Scientist: The target is YqgQ from Schleiferilactobacillus, possibly a single domain of it: MPGDIKLRNLYDVQQLLEKFGILVHLGKRLWDIELMTIELEHVYTAGLLDAKIYVKARAVLRRERENELRQQPKNHESSEQQHGR

The starting binder is a 124-residue nanobody: QVQLVESGGGLVQAGGSLRLSCAASGRIDSRYVMGWFRQAPGKEREFVAAIRWSGGYTYYADSVKGRFTISRDNAKNTVYLQMNSLKPEDTAVYYCAAHSSSAIRTLPAFYAYWGQGTQVTVSS

Computed backbone of the complex, before any changes:
Amino acid sequence: MPGDIKLRNLYDVQQLLEKFGILVHLGKRLWDIELMTIELEHVYTAGLLDAKIYVKARAVLRRERENELRQQPKNHESSEQQHGR
Amino acid sequence: QVQLVESGGGLVQAGGSLRLSCAASGRIDSRYVMGWFRQAPGKEREFVAAIRWSGGYTYYADSVKGRFTISRDNAKNTVYLQMNSLKPEDTAVYYCAAHSSSAIRTLPAFYAYWGQGTQVTVSS
Repeated sequence: MPGDIKLRNLYDVQQLLEKFGILVHLGKRLWDIELMTIELEHVYTAGLLDAKIYVKARAVLRRERENELRQQPKNHESSEQQHGR
Repeated sequence: QVQLVESGGGLVQAGGSLRLSCAASGRIDSRYVMGWFRQAPGKEREFVAAIRWSGGYTYYADSVKGRFTISRDNAKNTVYLQMNSLKPEDTAVYYCAAHSSSAIRTLPAFYAYWGQGTQVTVSS
């Protein structure tokens, strides 16, 4: 069966959040990913989001964050590592 | 924490203008978004406009775009809603709201702080 929920990339997660009235457009991809992660959790803990969908969306954001950190061409104070892994 | 007080509501004829003010007491910093909601009799509270404190980014409900302008004054810790070309359907209690996230949020459930509201009545 074709899947009814497309959560494959950052754009899809952004569209999910917009359905809940959450608009993340900070102007820098890493900043957007990090805020979207926080906002996705808020939607979930408010009981507005199915756990299966939440887990899929969170996995996308984690992958996209790791990809963005690996691809950072220069370090700026706003893009410094947020935590030790 | 943060307390919000609205003012500027009243009775105005259709086509007229009003400016609402929302004074915030307490700490407002770069992470806050402030917004306006309204509630007409028998209806649910609906989003009108929001502004991100940092950078002044704004977002509007489709029903008010081009007629309403949200703005802020950092020195006064105050947010404004300039309402022009008012229509009878703009009649409602208008509420100022705030939340501590840089995301623009259009659902009332996501706002932690609310004013008590100010009545706007637009006569035909």

Where do they meet?

Colleague: At a target loop running from Gly21 to Leu26, flanked by the helical residues Phe20 and Glu39. The nanobody reaches it through CDR3 and part of CDR2. Numbering is sequential along each chain, not an antibody scheme. All structures and binding effects here are computed, and none has been tested experimentally. Each candidate is compared with the reference, the best design so far.

Scientist: What happens with I104N and T106P in CDR3?

Colleague: The binder's Ile104 rests against target Leu23, and their backbones share a hydrogen bond. Binder Thr106 makes a similar backbone bond with target Gly21. This candidate ranks far worse, and the model cannot place it reliably. Asparagine gives up a hydrophobic surface, while proline has no backbone NH to donate, so either could be responsible.

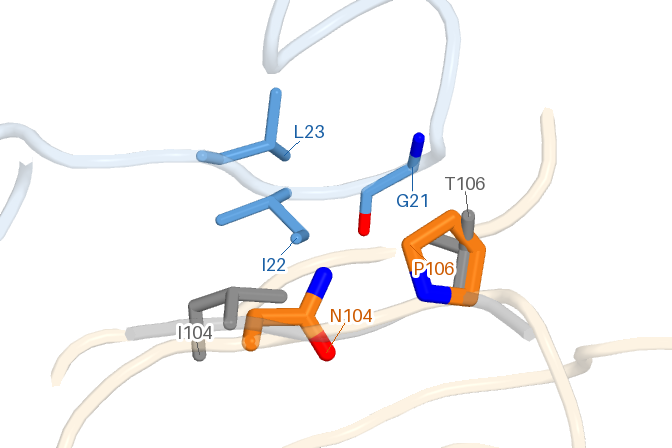
I104N and T106P, overlaid on the earlier pose by target Gly21, Ile22 and Leu23, with old side chains gray, new ones orange and target residues blue. Throughout, dashed lines are the polar contacts of just the one model drawn; the discussion ignores those that don't recur across predictions.

Scientist: And R52K with R105G?

Colleague: Binder Arg52, in CDR2, lies against target Leu26. Binder Arg105 forms a salt bridge with target Glu39 and a hydrogen bond to target His42. The pair underperforms in silico and yields no dependable pose. Glycine can make neither of those side-chain bonds, but the two mutations' effects cannot be separated here.

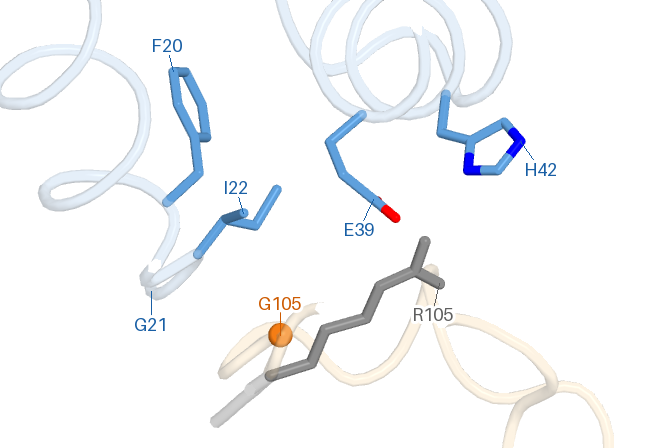
R105G with target Phe20, Gly21, Ile22, Glu39 and His42.

Scientist: What about Y59M in CDR2?

Colleague: The binder's Tyr59 leans on target Leu23. Predicted binding is weaker with methionine, and the binding geometry becomes uncertain. Methionine is hydrophobic too, so the leucine may need the broad, rigid face of a ring.

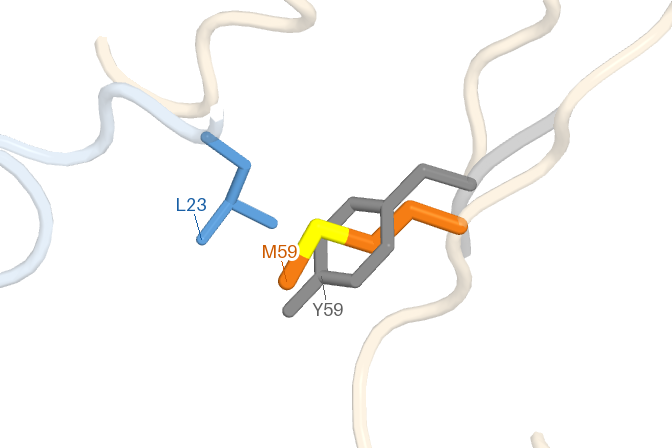
Y59M beside target Leu23.

Scientist: Suppose R52K comes with I104T.

Colleague: That changes the binder side chains touching target Leu26 and Leu23, respectively. The calculation disfavors it and settles on no clear arrangement. Threonine is branched like isoleucine but smaller and more polar, which could suit Leu23 poorly, though the lysine may also contribute.

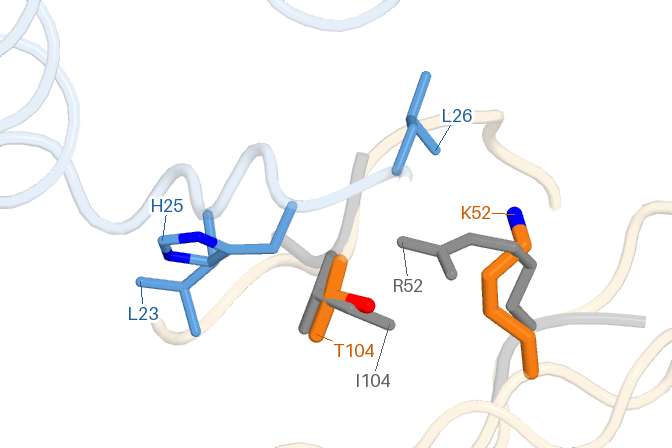
I104T and R52K near target Leu23, His25 and Leu26.

Scientist: How does Y59R do?

Colleague: It again replaces the binder's tyrosine against target Leu23. It ranks worse, without a trustworthy pose. A flexible, charged side chain apparently substitutes for the ring no better than a flexible, hydrophobic one.

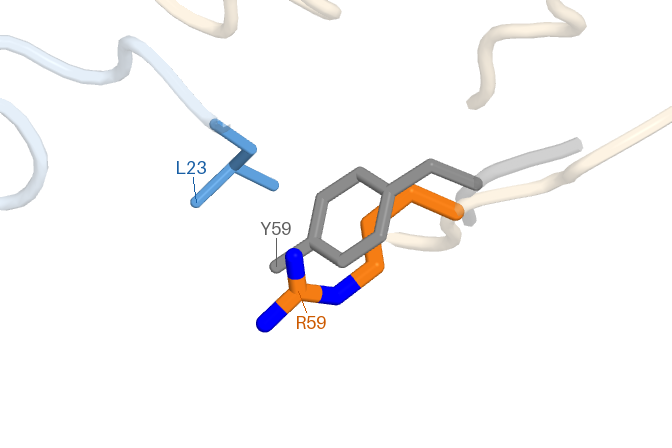
Y59R beside target Leu23.

Scientist: And R105Q alone?

Colleague: This swaps out the binder arginine that bonds to target Glu39 and His42. It is predicted to diminish binding, and the docking is uncertain. Glutamine can still form hydrogen bonds, but it probably offers too little to replace the salt bridge. The starting design remains the reference.

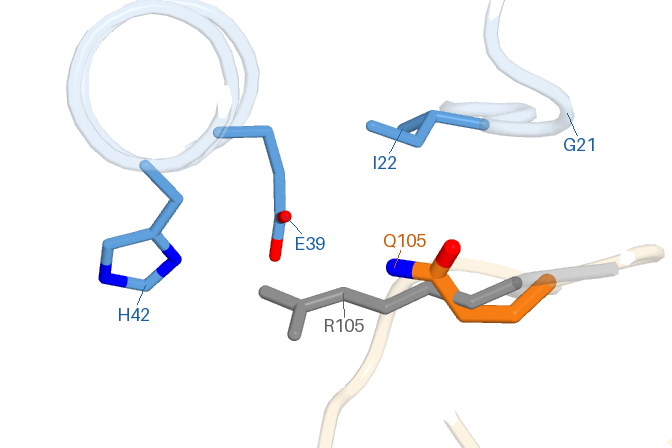
R105Q with target Gly21, Ile22, Glu39 and His42.

Scientist: What does S102L do in CDR3?

Colleague: The binder's Ser102 only grazes target Leu26 and Leu35. The candidate outperforms the reference in silico by a wide margin and takes its place. Leu102 now sits against target Leu26, and binder Phe110 gains contact with target His42. The likely explanation is that leucine covers a hydrophobic patch that the small, polar serine leaves open.

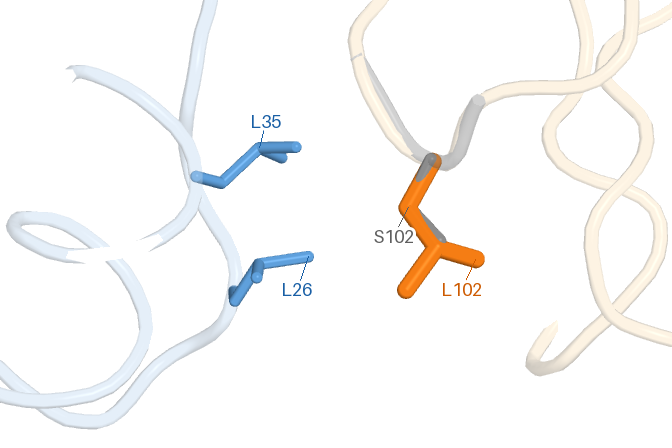
S102L near target Leu26 and Leu35.

Scientist: With that leucine in place, what about L107W?

Colleague: Binder Leu107 touches target Phe20. Tryptophan is favored by the calculation, so this becomes the reference. Trp107 keeps the Phe20 contact and extends over target Gly21. Glycine has no side chain, which plausibly lets a wide, flat ring lie close to the backbone.

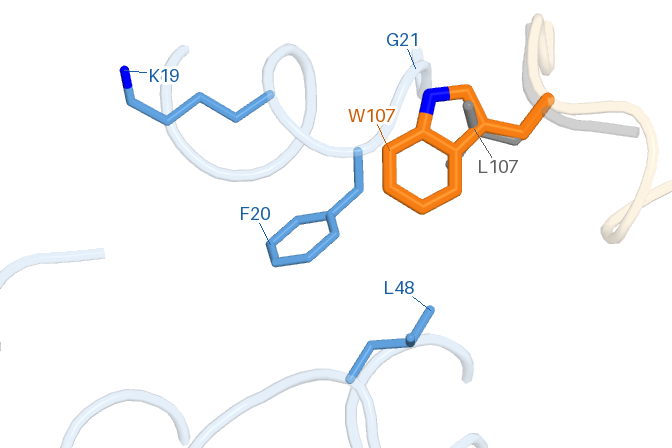
L107W with target Lys19, Phe20, Gly21 and Leu48.

Scientist: How about I28T together with R105Y?

Colleague: Binder Ile28, in CDR1, has no lasting contact with the target, while Arg105 still makes its salt bridge to target Glu39. The combination is predicted to boost binding, and both mutations carry forward.

Thr28 makes no lasting contact either. Tyr105 lies against target Ile22 and Glu39 and hydrogen-bonds to the glutamate. Elsewhere, binder Leu102 loses its Leu26 contact, and binder Thr106 loses a hydrogen bond to target Gly21, although their backbone-to-backbone bond remains. Tyrosine may compensate for the lost charge by combining a polar tip with a ring, which glutamine lacks. Still, neither mutation appears alone, so the credit is uncertain.

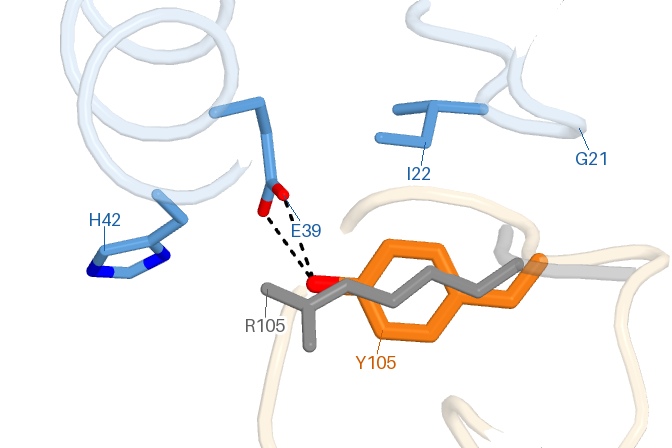
R105Y with target Gly21, Ile22, Glu39 and His42.

Scientist: What does R52L do?

Colleague: In this reference, binder Arg52 touches target Leu26 and hydrogen-bonds to the backbone of target His25. Predicted binding is much weaker with leucine, which keeps no consistent contact with the target. It cannot form that side-chain hydrogen bond and is probably too short to reach Leu26.

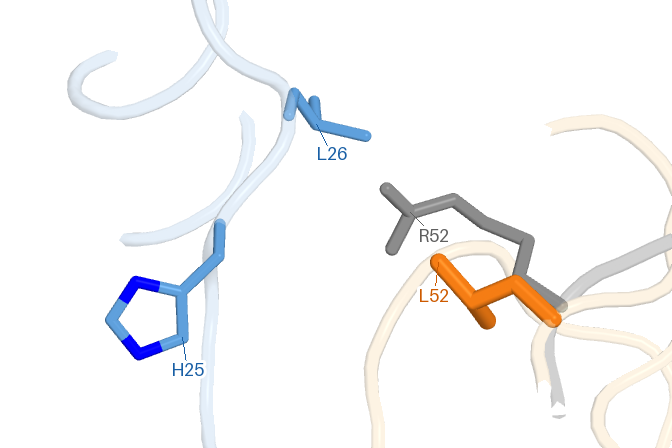
R52L near target His25 and Leu26.

Scientist: And Y105H with T106M?

Colleague: Binder Tyr105 bridges target Ile22 and Glu39, and Thr106 holds the backbone bond to target Gly21. The candidate ranks worse. His105 keeps the Ile22 contact and the Glu39 hydrogen bond but no longer lies against the glutamate. Met106 retains the backbone bond and also rests on Gly21. Binder Tyr57 and Leu102 gain contact with target Leu23 and Leu26, respectively, while binder Phe110 loses target Leu48. With changes in both directions, the contacts give no clear explanation.

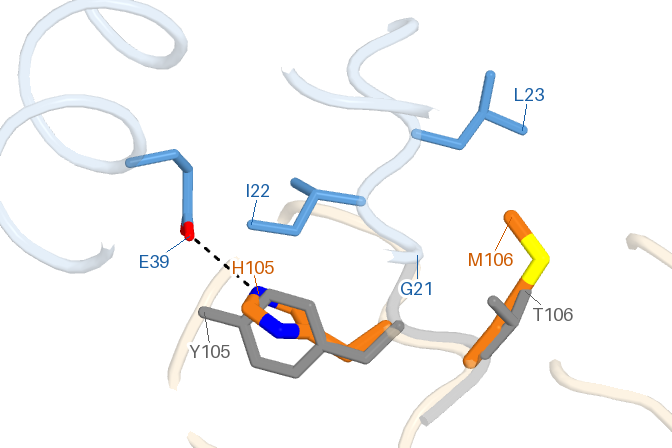
Y105H and T106M with target Gly21, Ile22, Leu23 and Glu39.

Scientist: What about S101A?

Colleague: The binder's Ser101 hydrogen-bonds to target Glu39. Alanine underperforms in silico. It only brushes the glutamate, and binder Phe110 loses contact with target Leu48. The mutation removes just a hydroxyl, which suggests that this small hydrogen-bond donor helps anchor CDR3.

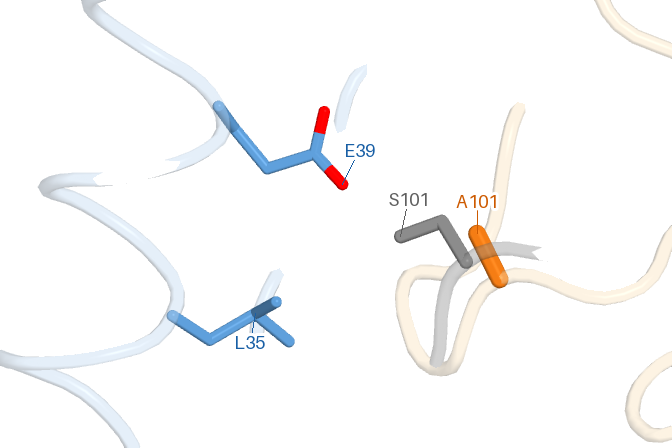
S101A near target Leu35 and Glu39.

Scientist: And F110Y, which adds a hydroxyl?

Colleague: Binder Phe110 nestles against target Ile22 and Leu48. The candidate ranks about the same, so the reference stays. Tyr110 keeps Ile22, touches target Gly21 and hydrogen-bonds to the backbone of target Phe20, but gives up Leu48. The new polar contact may roughly offset the lost hydrophobic one.

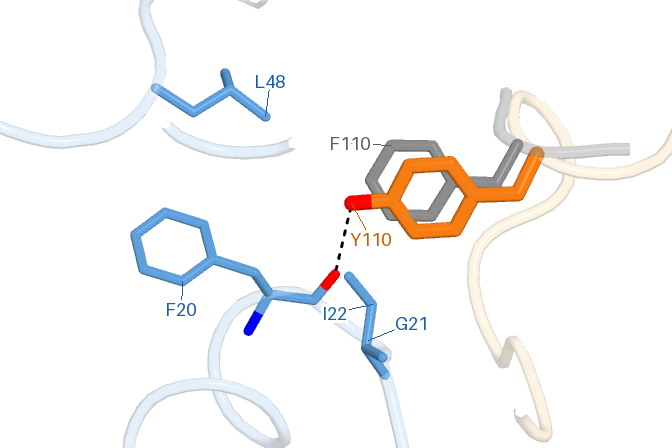
F110Y with target Phe20, Gly21, Ile22 and Leu48.

Scientist: How does Y57Q fare in CDR2?

Colleague: The ring of binder Tyr57 lies against target His25. The calculation disfavors glutamine, which finds no stable contact. Binder Arg52 also loses its hydrogen bond to the His25 backbone. The tyrosine may therefore both cover the histidine and help hold the arginine in position.

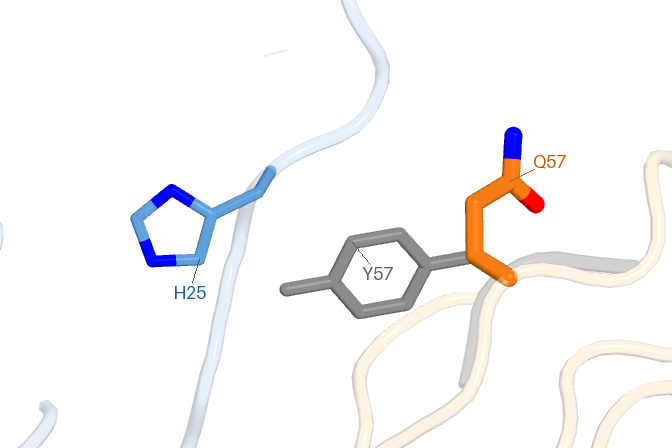
Y57Q beside target His25.

Scientist: What does Y105H do by itself?

Colleague: It replaces the binder tyrosine spanning target Ile22 and Glu39, this time leaving Thr106 alone. Predicted binding is weaker. Histidine still touches Ile22 and hydrogen-bonds to Glu39, but it covers less of the glutamate. Binder Trp107 loses target Gly21, and binder Phe110 loses target Leu48. The smaller ring seems to fill this space less well, perhaps shifting its CDR3 neighbors.

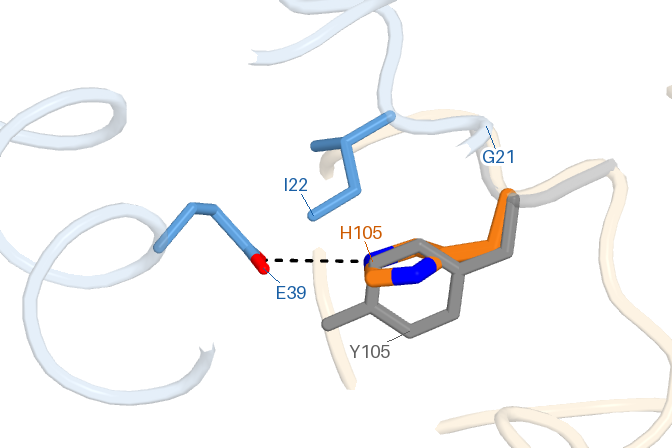
Y105H with target Gly21, Ile22 and Glu39.

Scientist: And R52K by itself?

Colleague: It keeps the positive charge at the binder position that contacts target Leu26 and the His25 backbone. The mutation is predicted to diminish binding sharply. Lys52 preserves the hydrogen bond but loses Leu26. Binder Ser101 and Ala103 both lose hold of target Glu39, and binder Phe110 loses target Leu48. Since leucine also ranks far worse here, the position seems to need arginine's reach and flat guanidinium group, with charge alone being insufficient.

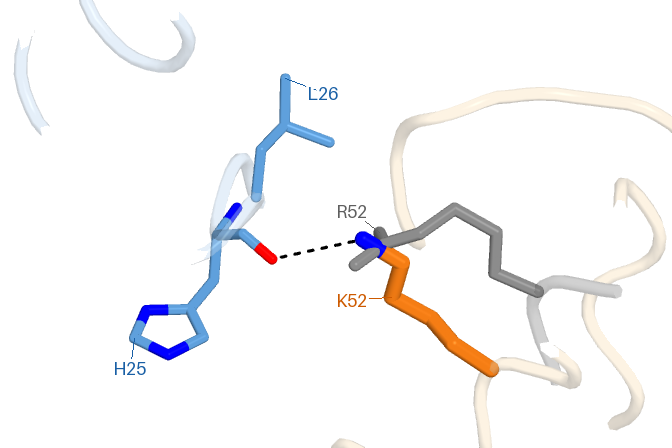
R52K near target His25 and Leu26.

Scientist: Which design comes out best overall?

Colleague: The one carrying I28T, S102L, R105Y and L107W. It ranks far better than the start, and its interface is modeled with confidence: QVQLVESGGGLVQAGGSLRLSCAASGRTDSRYVMGWFRQAPGKEREFVAAIRWSGGYTYYADSVKGRFTISRDNAKNTVYLQMNSLKPEDTAVYYCAAHSSLAIYTWPAFYAYWGQGTQVTVSS

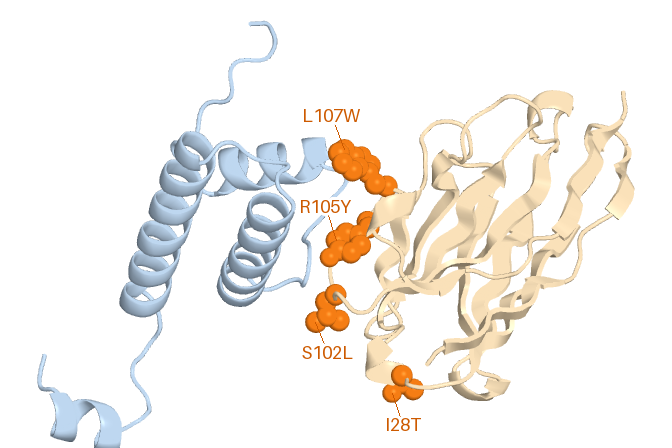
The final complex, with the target pale blue, the binder pale orange and side chains that differ from the start shown as orange spheres.

Scientist: So what does this target want from a binder?

Colleague: The predictions favor a CDR3 that pairs with the target loop's backbone, through binder Ile104 to Leu23 and Thr106 to Gly21, with hydrophobic side chains around it. Binder position 107 prefers tryptophan over target Phe20 and Gly21, and position 110 accepts phenylalanine or tyrosine against target Ile22. Leucine is strongly favored over serine at binder position 102, although its Leu26 contact does not persist in the final model.

Target Glu39 is best served by hydrogen-bond donors: binder Ser101 and a long side chain at 105, where the best design has tyrosine. In CDR2, the calculation favors Arg52 at target His25 and Leu26, Tyr57 against His25, and Tyr59 against Leu23.

The predictions argue against lysine or leucine at binder position 52, flexible replacements for either CDR2 tyrosine, alanine at 101, and glutamine or histidine at 105. Polar residues at 104, glycine at 105, and proline or methionine at 106 also look risky, but they appear only alongside other mutations.